# Editing a minibinder against a Leptospira protein

An asparagine stands out at this binding site, offering a polar amide on a helix otherwise lined with leucines. It belongs to the target, the gluconate 2-dehydrogenase subunit 3-like protein from Leptospira.

Target sequence: MLSISRKSFLALLLFCAGIKSKIRYFYFSDSETKTVAAFSEVVLPITEPGMPNLEEANVMRRLDEELYFVSEEIQEDFHSAVMVLEYLPIFYGHFSFFSNLSREKREELLSLWSETDSDIVRAVVGNLKLLVCLVYYGHKSTWEQISYPGPFGNPPEKWSEARIHYQNLVNGKEI

Starting minibinder, 77 residues: SSETITVEIENRGRRYTVTFEPSEEDPSYFRLRIENERGESGSLLLPIEFRVSISRTLLKFLIEIFDLFGFFELKGR

In silico complex, binder last:
């Protein structure tokens, strides 16, 4: 610390002050982001050697992009599914929301819910798991480790207009 | 167990045909294929465990993603 310049110190302060406000999603609320990330961390093999984590596979950003462009009916249904996921632990004897549980408790609940008799719970959990897996395994960083060309086979080389628009929103080039 | 299942679904005023086909290469997978009114299709290769979890909402989501991101192609023969 003895050799830190005034500019470096100010840069560090600005970096720290800005960290929590820099992540911006257009479909997900801050609460939903927390829930979906907590879900994704336990359903994806991000702790296995050679597998990318959520950031490396760009999972949260890609989920937000795809859900941003779909019709309002579908958007509302997935908002509801995320809310159901967040509240479910309370009905299973926990005094905490899904996003606030330890990894071990989240894993335990997801294992239980995958085999539940409730059609609603299985559909919510199964559809969210499939959505997260599609995005994760659709990222090229996963393909060499699992010898899999991705769920879509040969992805389009040219970005769609929607994808270009979304990327511009992320980069601050469009509203 | 190895039977193709076909469902018709309407989304935003258009009809789509969705098929659930066992994978010929690996029975632990199935292929979900979506065909639009023009005969163009796209597909996903999915683990068999997801077959019973796919709701109509997820099918509509996939249809809209296929339309938005250009995954429908004219089917070869």
């Amino acid at each position: 610390m003895l050799s830190i310049s005034r500019k470096s110190f100010l840069a560090l302060l600005l970096f720290c002050a800005g960290i929590k406000s820099k992540i911006r999603y257009f479909y997900f609320s801050d609460s939903e982001t927390k829930t979906v990330a907590a879900f994704s961390e336990v359903v994806l093999p991000i702790t296995e050697p050679g597998m990318p984590n959520l950031e490396e596979a760009n999972v949260m950003r890609r989920l937000d992009e795809e859900l941003y462009f779909v019709s309002e009916e579908i958007q509302e249904d997935f908002h509801s599914a995320v809310m159901v996921l967040e509240y479910l632990p309370i009905f299973y004897g926990h005094f905490s929301f899904f996003s606030n549980l330890s990894r071990e408790k989240r894993e335990e609940l997801l294992s239980l819910w995958s085999e539940t008799d409730s059609d609603i719970v299985r559909a919510v959990v199964g559809n969210l798991k499939l959505l997260v897996c599609l995005v994760y395994y659709g990222h090229k960083s996963t393909w060499e480790q699992i010898s899999y060309p991705g769920p879509f086979g040969n992805p389009p080389e040219k970005w769609s207009e929607a994808r270009i628009h979304y990327q511009n929103l992320v980069n601050g080039k469009e509203i | 167990s190895s039977e193709t299942i076909t469902v018709e679904i309407e989304n935003r005023g258009r009809r789509y045909t969705v098929t659930f086909e066992p994978s010929e290469e690996d029975p632990s997978y199935f292929r979900l294929r979506i065909e639009n009114e023009r005969g163009e299709s796209g597909s996903l290769l999915l683990p068999i465990e997801f077959r019973v979890s796919i709701s109509r909402t997820l099918l509509k989501f996939l249809i809209e993603i296929f339309d938005l991101f250009g995954f429908f192609e004219l089917k070869g023969r």

That asparagine is target Asn127, and the leucines are Leu130, Leu131 and Leu134. Nearby, the target presents hydrophobic Val70, Ile74 and Phe78 alongside acidic Glu66, Glu73 and Asp77. The binder meets this surface mainly through its second helix. All structures and outcomes here are computed rather than measured, so real binding may differ.

## Trial 1: p.Leu44Phe

With p.Leu44Phe installed, the design is predicted to be an inferior binder. Binder Leu44, on the fourth strand, rests against target Leu134, Pro151 and Phe152. The variant has no reliable pose, so its contacts are unknown, but a rigid ring may crowd this spot. The starting design stays.

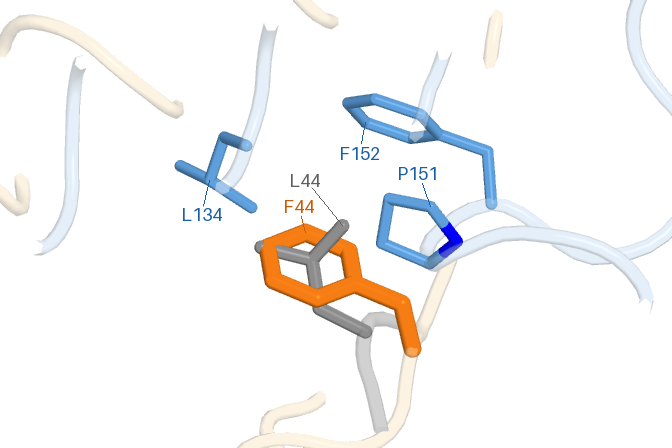
Edit p.Leu44Phe is overlaid on the earlier pose, with the old side chain gray, the new one orange, and target Leu134, Pro151 and Phe152 blue. Each close-up shows one of several predicted models, with close polar atoms joined by dashes; the text follows the consensus of the predictions, so the two can differ.

## Trial 2: p.Phe61His

Variant p.Phe61His has lower predicted affinity than the best design so far and is dropped. Binder Phe61, in the second helix, nestles among target Glu66, Leu67, Val70, Ile74, Phe78 and Leu131. Histidine cannot be placed confidently; its smaller, polar ring probably suits this oily pocket poorly.

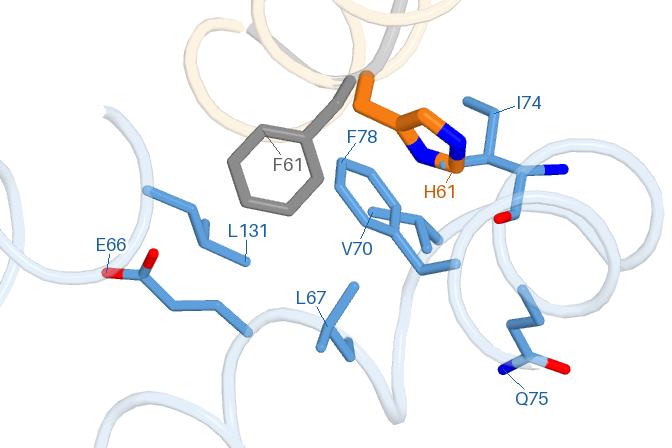
Edit p.Phe61His is overlaid on the earlier pose near target Leu67, Phe78 and Leu131.

## Trial 3: p.Ser55His

The computed effect of p.Ser55His on binding is unfavorable, so serine stays. Binder Ser55, in the loop before the second helix, hydrogen-bonds to target Asn127 through both backbone and side chain. The new geometry is uncertain, but histidine may be too bulky for that close pairing.

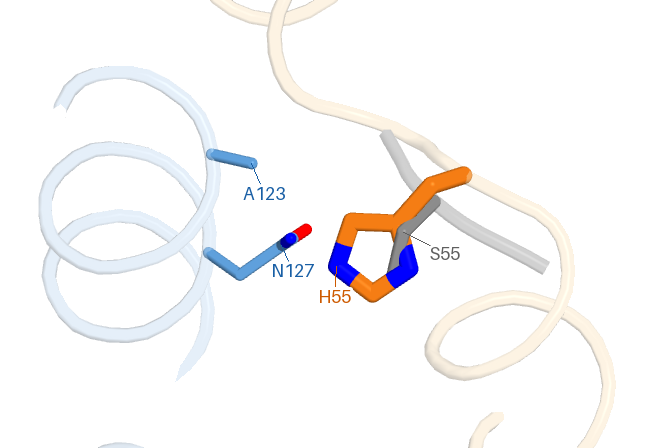
Edit p.Ser55His is overlaid on the earlier pose near target Ala123 and Asn127.

## Trial 4: p.Phe69Trp

With p.Phe69Trp, the binder is expected to grip the target worse. Binder Phe69, late in the second helix, lies against target Arg163. The larger indole may not fit there, though no dependable pose confirms this. The edit is discarded.

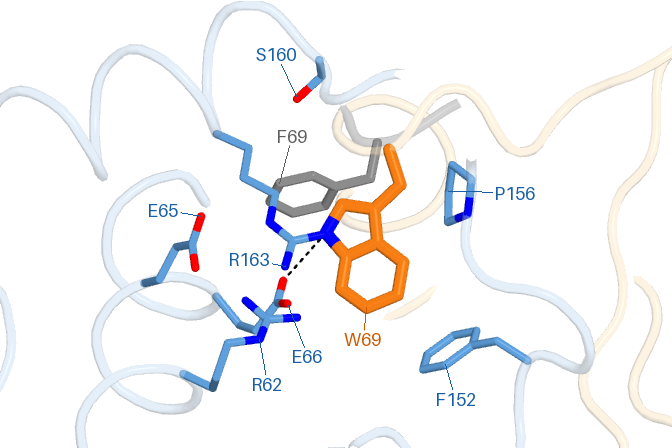
Edit p.Phe69Trp appears with target Glu66, Phe152 and Arg163.

## Trial 5: p.Leu44Phe/p.Thr57Ser

Next to the best design so far, p.Leu44Phe/p.Thr57Ser is predicted to bind worse. Binder Thr57, in the second helix, hydrogen-bonds to target Asp77 and touches Phe78. Serine keeps the hydroxyl but lacks the methyl. The pose is unresolved, and p.Leu44Phe already fares worse alone, so serine's effect is unknown. Neither edit stays.

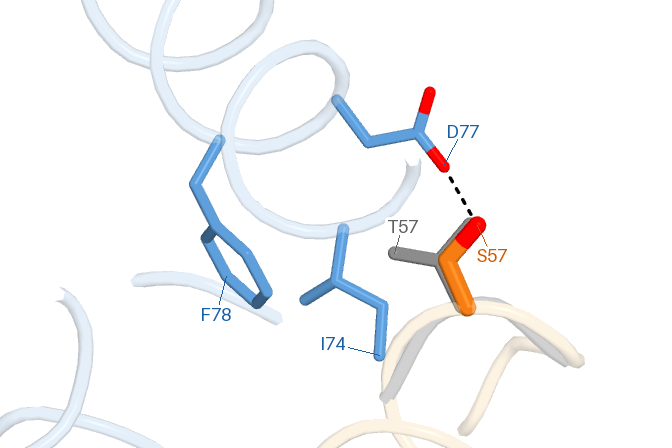
Edit p.Thr57Ser appears with target Ile74, Asp77 and Phe78.

## Trial 6: p.Ile65Lys

With p.Ile65Lys installed, the design is modelled as a roughly equivalent binder. Binder Ile65, in the second helix, leans on target Glu66. Lysine keeps that contact and adds a salt bridge as the pose shifts. The cost of desolvating and ordering lysine may cancel the gain. Isoleucine stays.

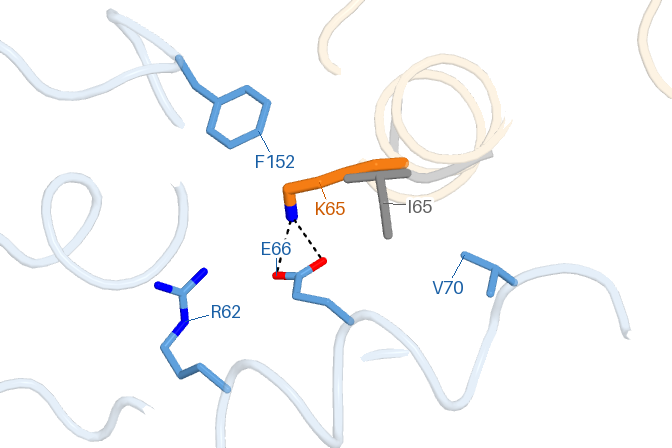
Edit p.Ile65Lys appears with target Arg62, Glu66 and Val70.

## Trial 7: p.Phe61Ile

For p.Phe61Ile, computed affinity is lower, and the edit is dropped. Isoleucine is hydrophobic, yet gives no trustworthy pose. Together with the histidine result, this suggests that the pocket around target Phe78 needs the size of binder Phe61 as well as its nonpolar character.

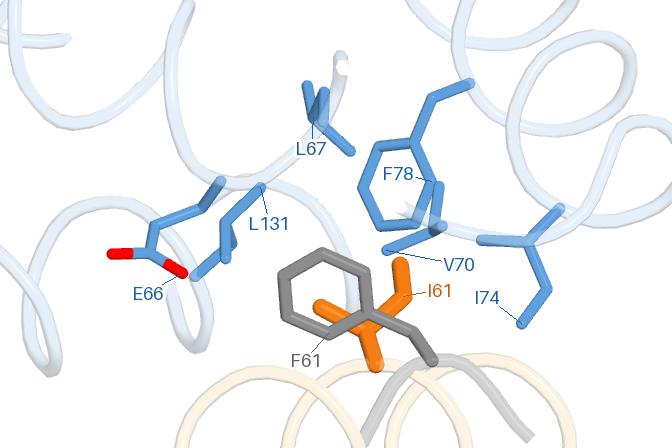
Edit p.Phe61Ile appears with target Val70, Ile74 and Phe78.

## Trial 8: p.Ser55Tyr/p.Phe69Tyr

The pair p.Ser55Tyr/p.Phe69Tyr has an unfavorable predicted effect on binding and is set aside. A large ring replaces the serine bonded to target Asn127, while the ring beside target Arg163 gains a hydroxyl. Loop crowding would fit the p.Ser55His result, but the pose is uncertain and neither edit is isolated.

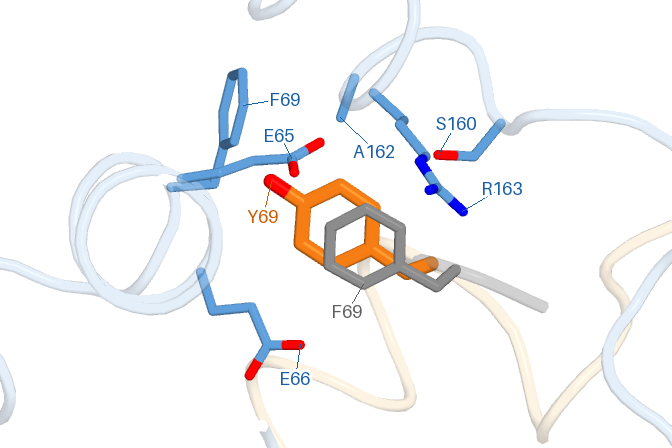
Edit p.Phe69Tyr is overlaid on the earlier pose near target Glu66 and Arg163.

## Trial 9: p.Phe69Trp/p.Phe71Gly

With p.Phe69Trp/p.Phe71Gly, the modelled grip weakens, and neither edit is kept. Binder Phe71, in a loop, contacts target Phe152 and Pro156, and glycine removes its ring. No clear pose emerges. Since the tryptophan is unfavorable alone, glycine's share cannot be judged.

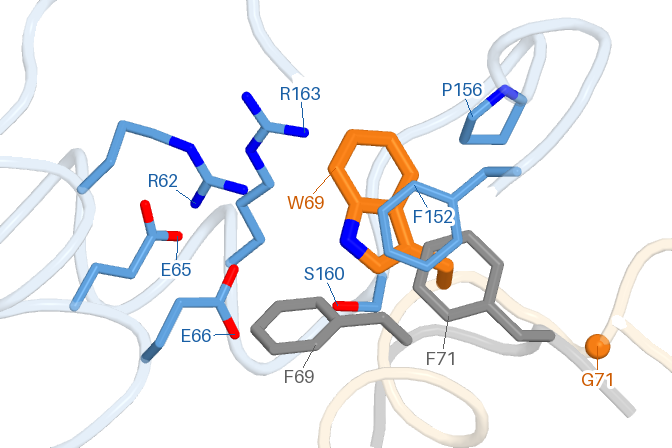
Edits p.Phe69Trp/p.Phe71Gly appear with target Phe152, Pro156 and Arg163.

## Trial 10: p.Phe50Pro

Compared with the best design so far, p.Phe50Pro is expected to bind worse. Binder Phe50, in the first helix, covers target Lys129 and Leu130. Proline's contacts are undetermined, but it offers less surface and lacks a backbone NH, which may disturb the helix. Phenylalanine stays.

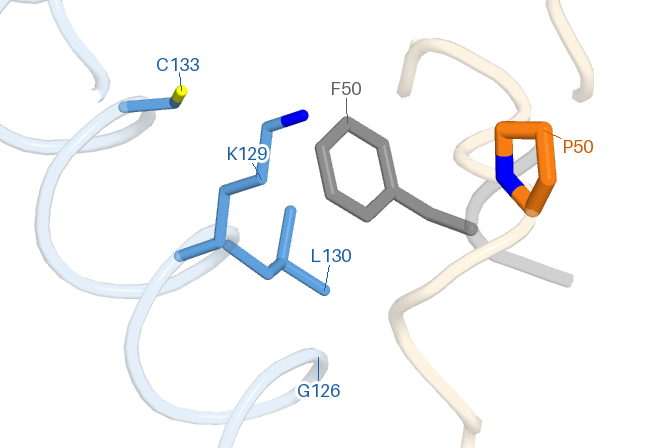
Edit p.Phe50Pro is overlaid on the earlier pose near target Lys129 and Leu130.

## Trial 11: p.Lys60Leu

Installing p.Lys60Leu gives a poorer predicted binder, so lysine stays. Binder Lys60, in the second helix, forms a salt bridge with target Glu73 and lies along target Ile74. The variant cannot be positioned reliably; losing the charge pair is a plausible cause.

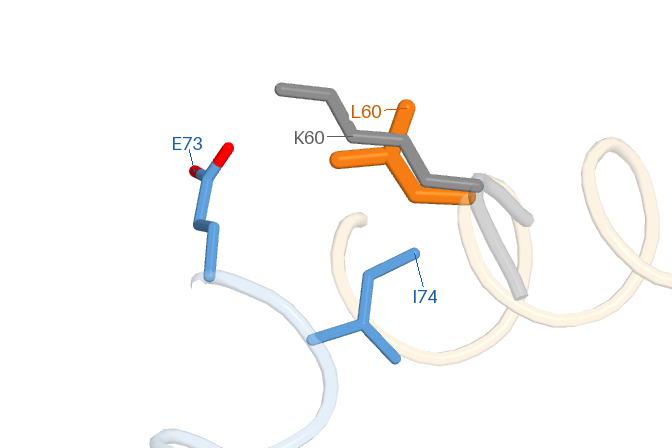
Edit p.Lys60Leu is overlaid on the earlier pose near target Glu73 and Ile74.

## Trial 12: p.Ile65Tyr

Variant p.Ile65Tyr has lower modelled affinity and is discarded. Its contacts are unresolved. The space beside target Glu66 accepts isoleucine or flexible lysine, so a broad, rigid ring may be the difficulty.

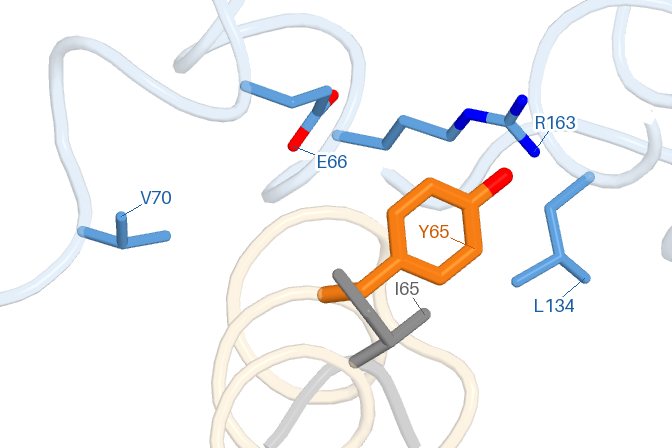
Edit p.Ile65Tyr appears with target Glu66, Val70 and Leu134.

## Trial 13: p.Leu62Val/p.Phe69Leu

The expected effect of p.Leu62Val/p.Phe69Leu on binding is unfavorable, and both edits are dropped. In the second helix, binder Leu62 only grazes target Leu134, while binder Phe69 meets target Arg163. Shrinking both may loosen packing, but without a firm pose or separate trials the cause remains open.

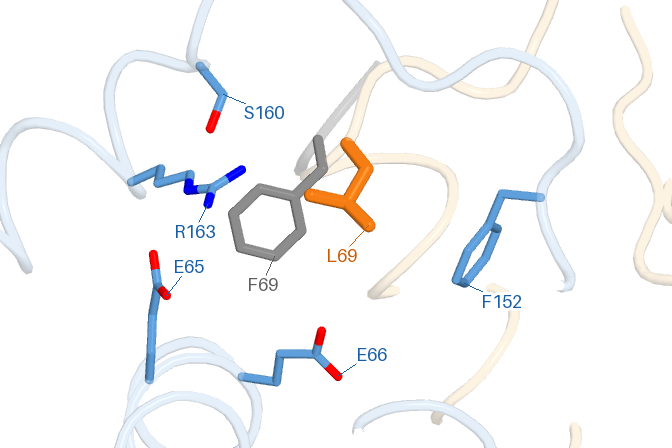
Edit p.Phe69Leu is overlaid on the earlier pose near target Glu66 and Arg163.

## Trial 14: p.Leu45Met/p.Gly70Leu

With p.Leu45Met/p.Gly70Leu, the binder is predicted to hold the target less well. Binder Leu45, on the fourth strand, hydrogen-bonds through its backbone to target Tyr148 and Pro151. Binder Gly70, in a loop, just brushes target Pro156. These contacts do not explain the result, and the new ones are unknown. The starting design stays.

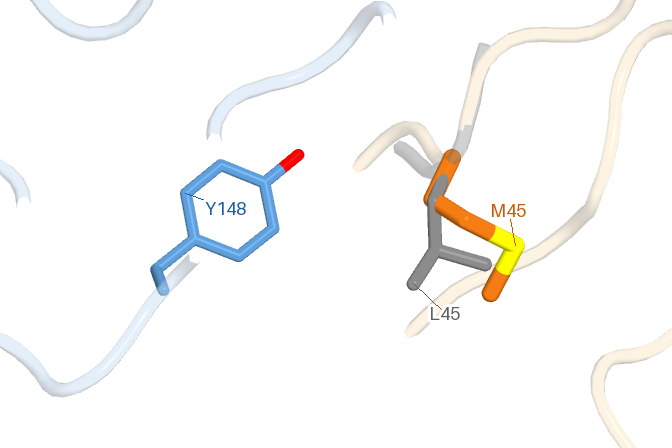
Edit p.Leu45Met is overlaid on the earlier pose near target Tyr148.

## Trial 15: p.Leu68Arg

Next to the best design so far, p.Leu68Arg is predicted to bind better. Binder Leu68, in the second helix, rests on target Phe69. Arginine preserves that contact and adds a salt bridge to target Glu66, probably helping because it supplies both a long nonpolar stem and a charged tip. Binder Glu64 stops packing against target Ser71. The edit is carried forward.

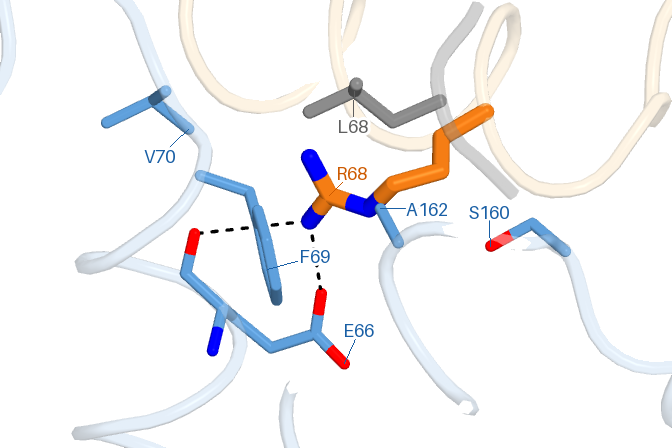
Edit p.Leu68Arg appears with target Glu66 and Phe69.

## Trial 16: p.Leu58Met

With p.Leu58Met installed, the design is predicted to be a far superior binder. Binder Leu58, early in the second helix, touches target Asn127 and Leu130. Methionine keeps both and also reaches target Phe78 and Leu131. Its longer, unbranched side chain seems to fill hydrophobic space that leucine leaves open. This edit is also kept.

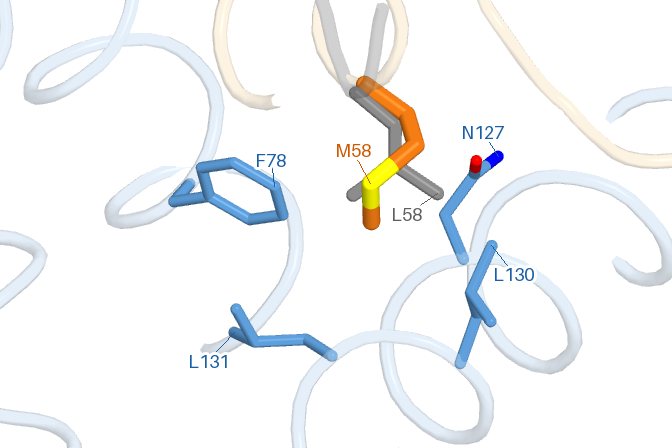
Edit p.Leu58Met appears with target Phe78, Asn127, Leu130 and Leu131.

## Trial 17: p.Phe69His/p.Gly76Ile

Variant p.Phe69His/p.Gly76Ile has higher computed affinity than the best design so far, and both edits are kept. By now binder Phe69 only skims target Glu66, whereas histidine packs against it and forms a hydrogen bond. On the fifth strand, binder Gly76 has no steady partner, whereas isoleucine meets target Cys133, Leu134 and Tyr137.

The pose shifts too: binder Leu44, Phe61 and Leu62 gain packing against target Leu134 relative to the preceding design, and binder Arg12 leaves target Ser71. A polar partner for the acid and more hydrophobic cover could both help, but neither edit can be credited alone.

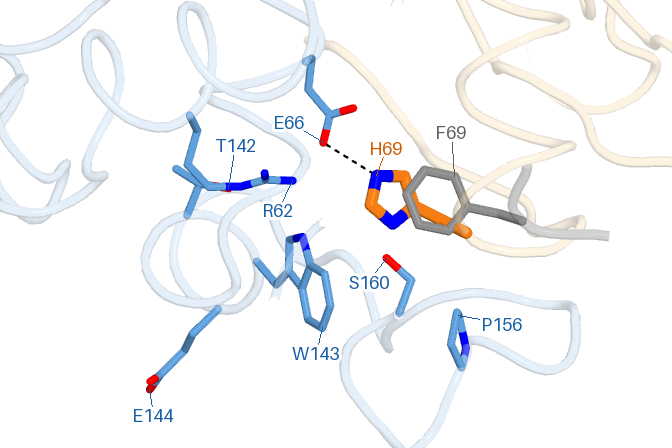
Edit p.Phe69His appears with target Arg62, Glu66 and Trp143.

## The resulting design

The best design overall carries p.Leu58Met/p.Leu68Arg/p.Phe69His/p.Gly76Ile. It is predicted to bind far better than the start, with a confidently modelled interface.

Final sequence: SSETITVEIENRGRRYTVTFEPSEEDPSYFRLRIENERGESGSLLLPIEFRVSISRTMLKFLIEIFDRHGFFELKIR

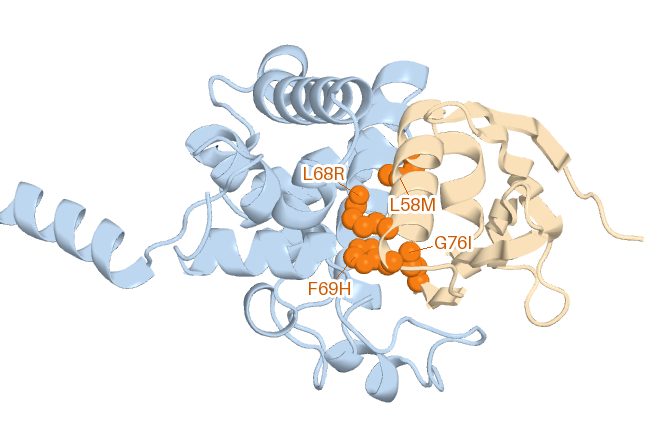
The final complex shows the target in pale blue and the binder in pale orange, with side chains that differ from the start as orange spheres.

## What this target wants from a binder

The predictions favor a well-filled hydrophobic center. Flexible Met58 and aromatic Phe61 on the binder share target Phe78 and Leu131, while binder Leu44, Phe50 and Ile76 extend the cover along the target's leucine-rich helix. Beside them, small binder Ser55 supplies hydrogen bonds to target Asn127.

Around that center, the predictions favor positive or hydrogen-bonding partners for the target's acids: binder Lys60 for Glu73, Thr57 for Asp77, and Arg68 and His69 for Glu66. Binder His69 and Ile76 are supported only as a pair, and lysine at binder position 65 shows that an added salt bridge need not improve predicted binding.

The predictions argue against smaller or polar replacements for binder Phe61, bulky rings at positions 44, 55 and 65, tryptophan at 69, proline at 50, and trading the charge at 60 for leucine.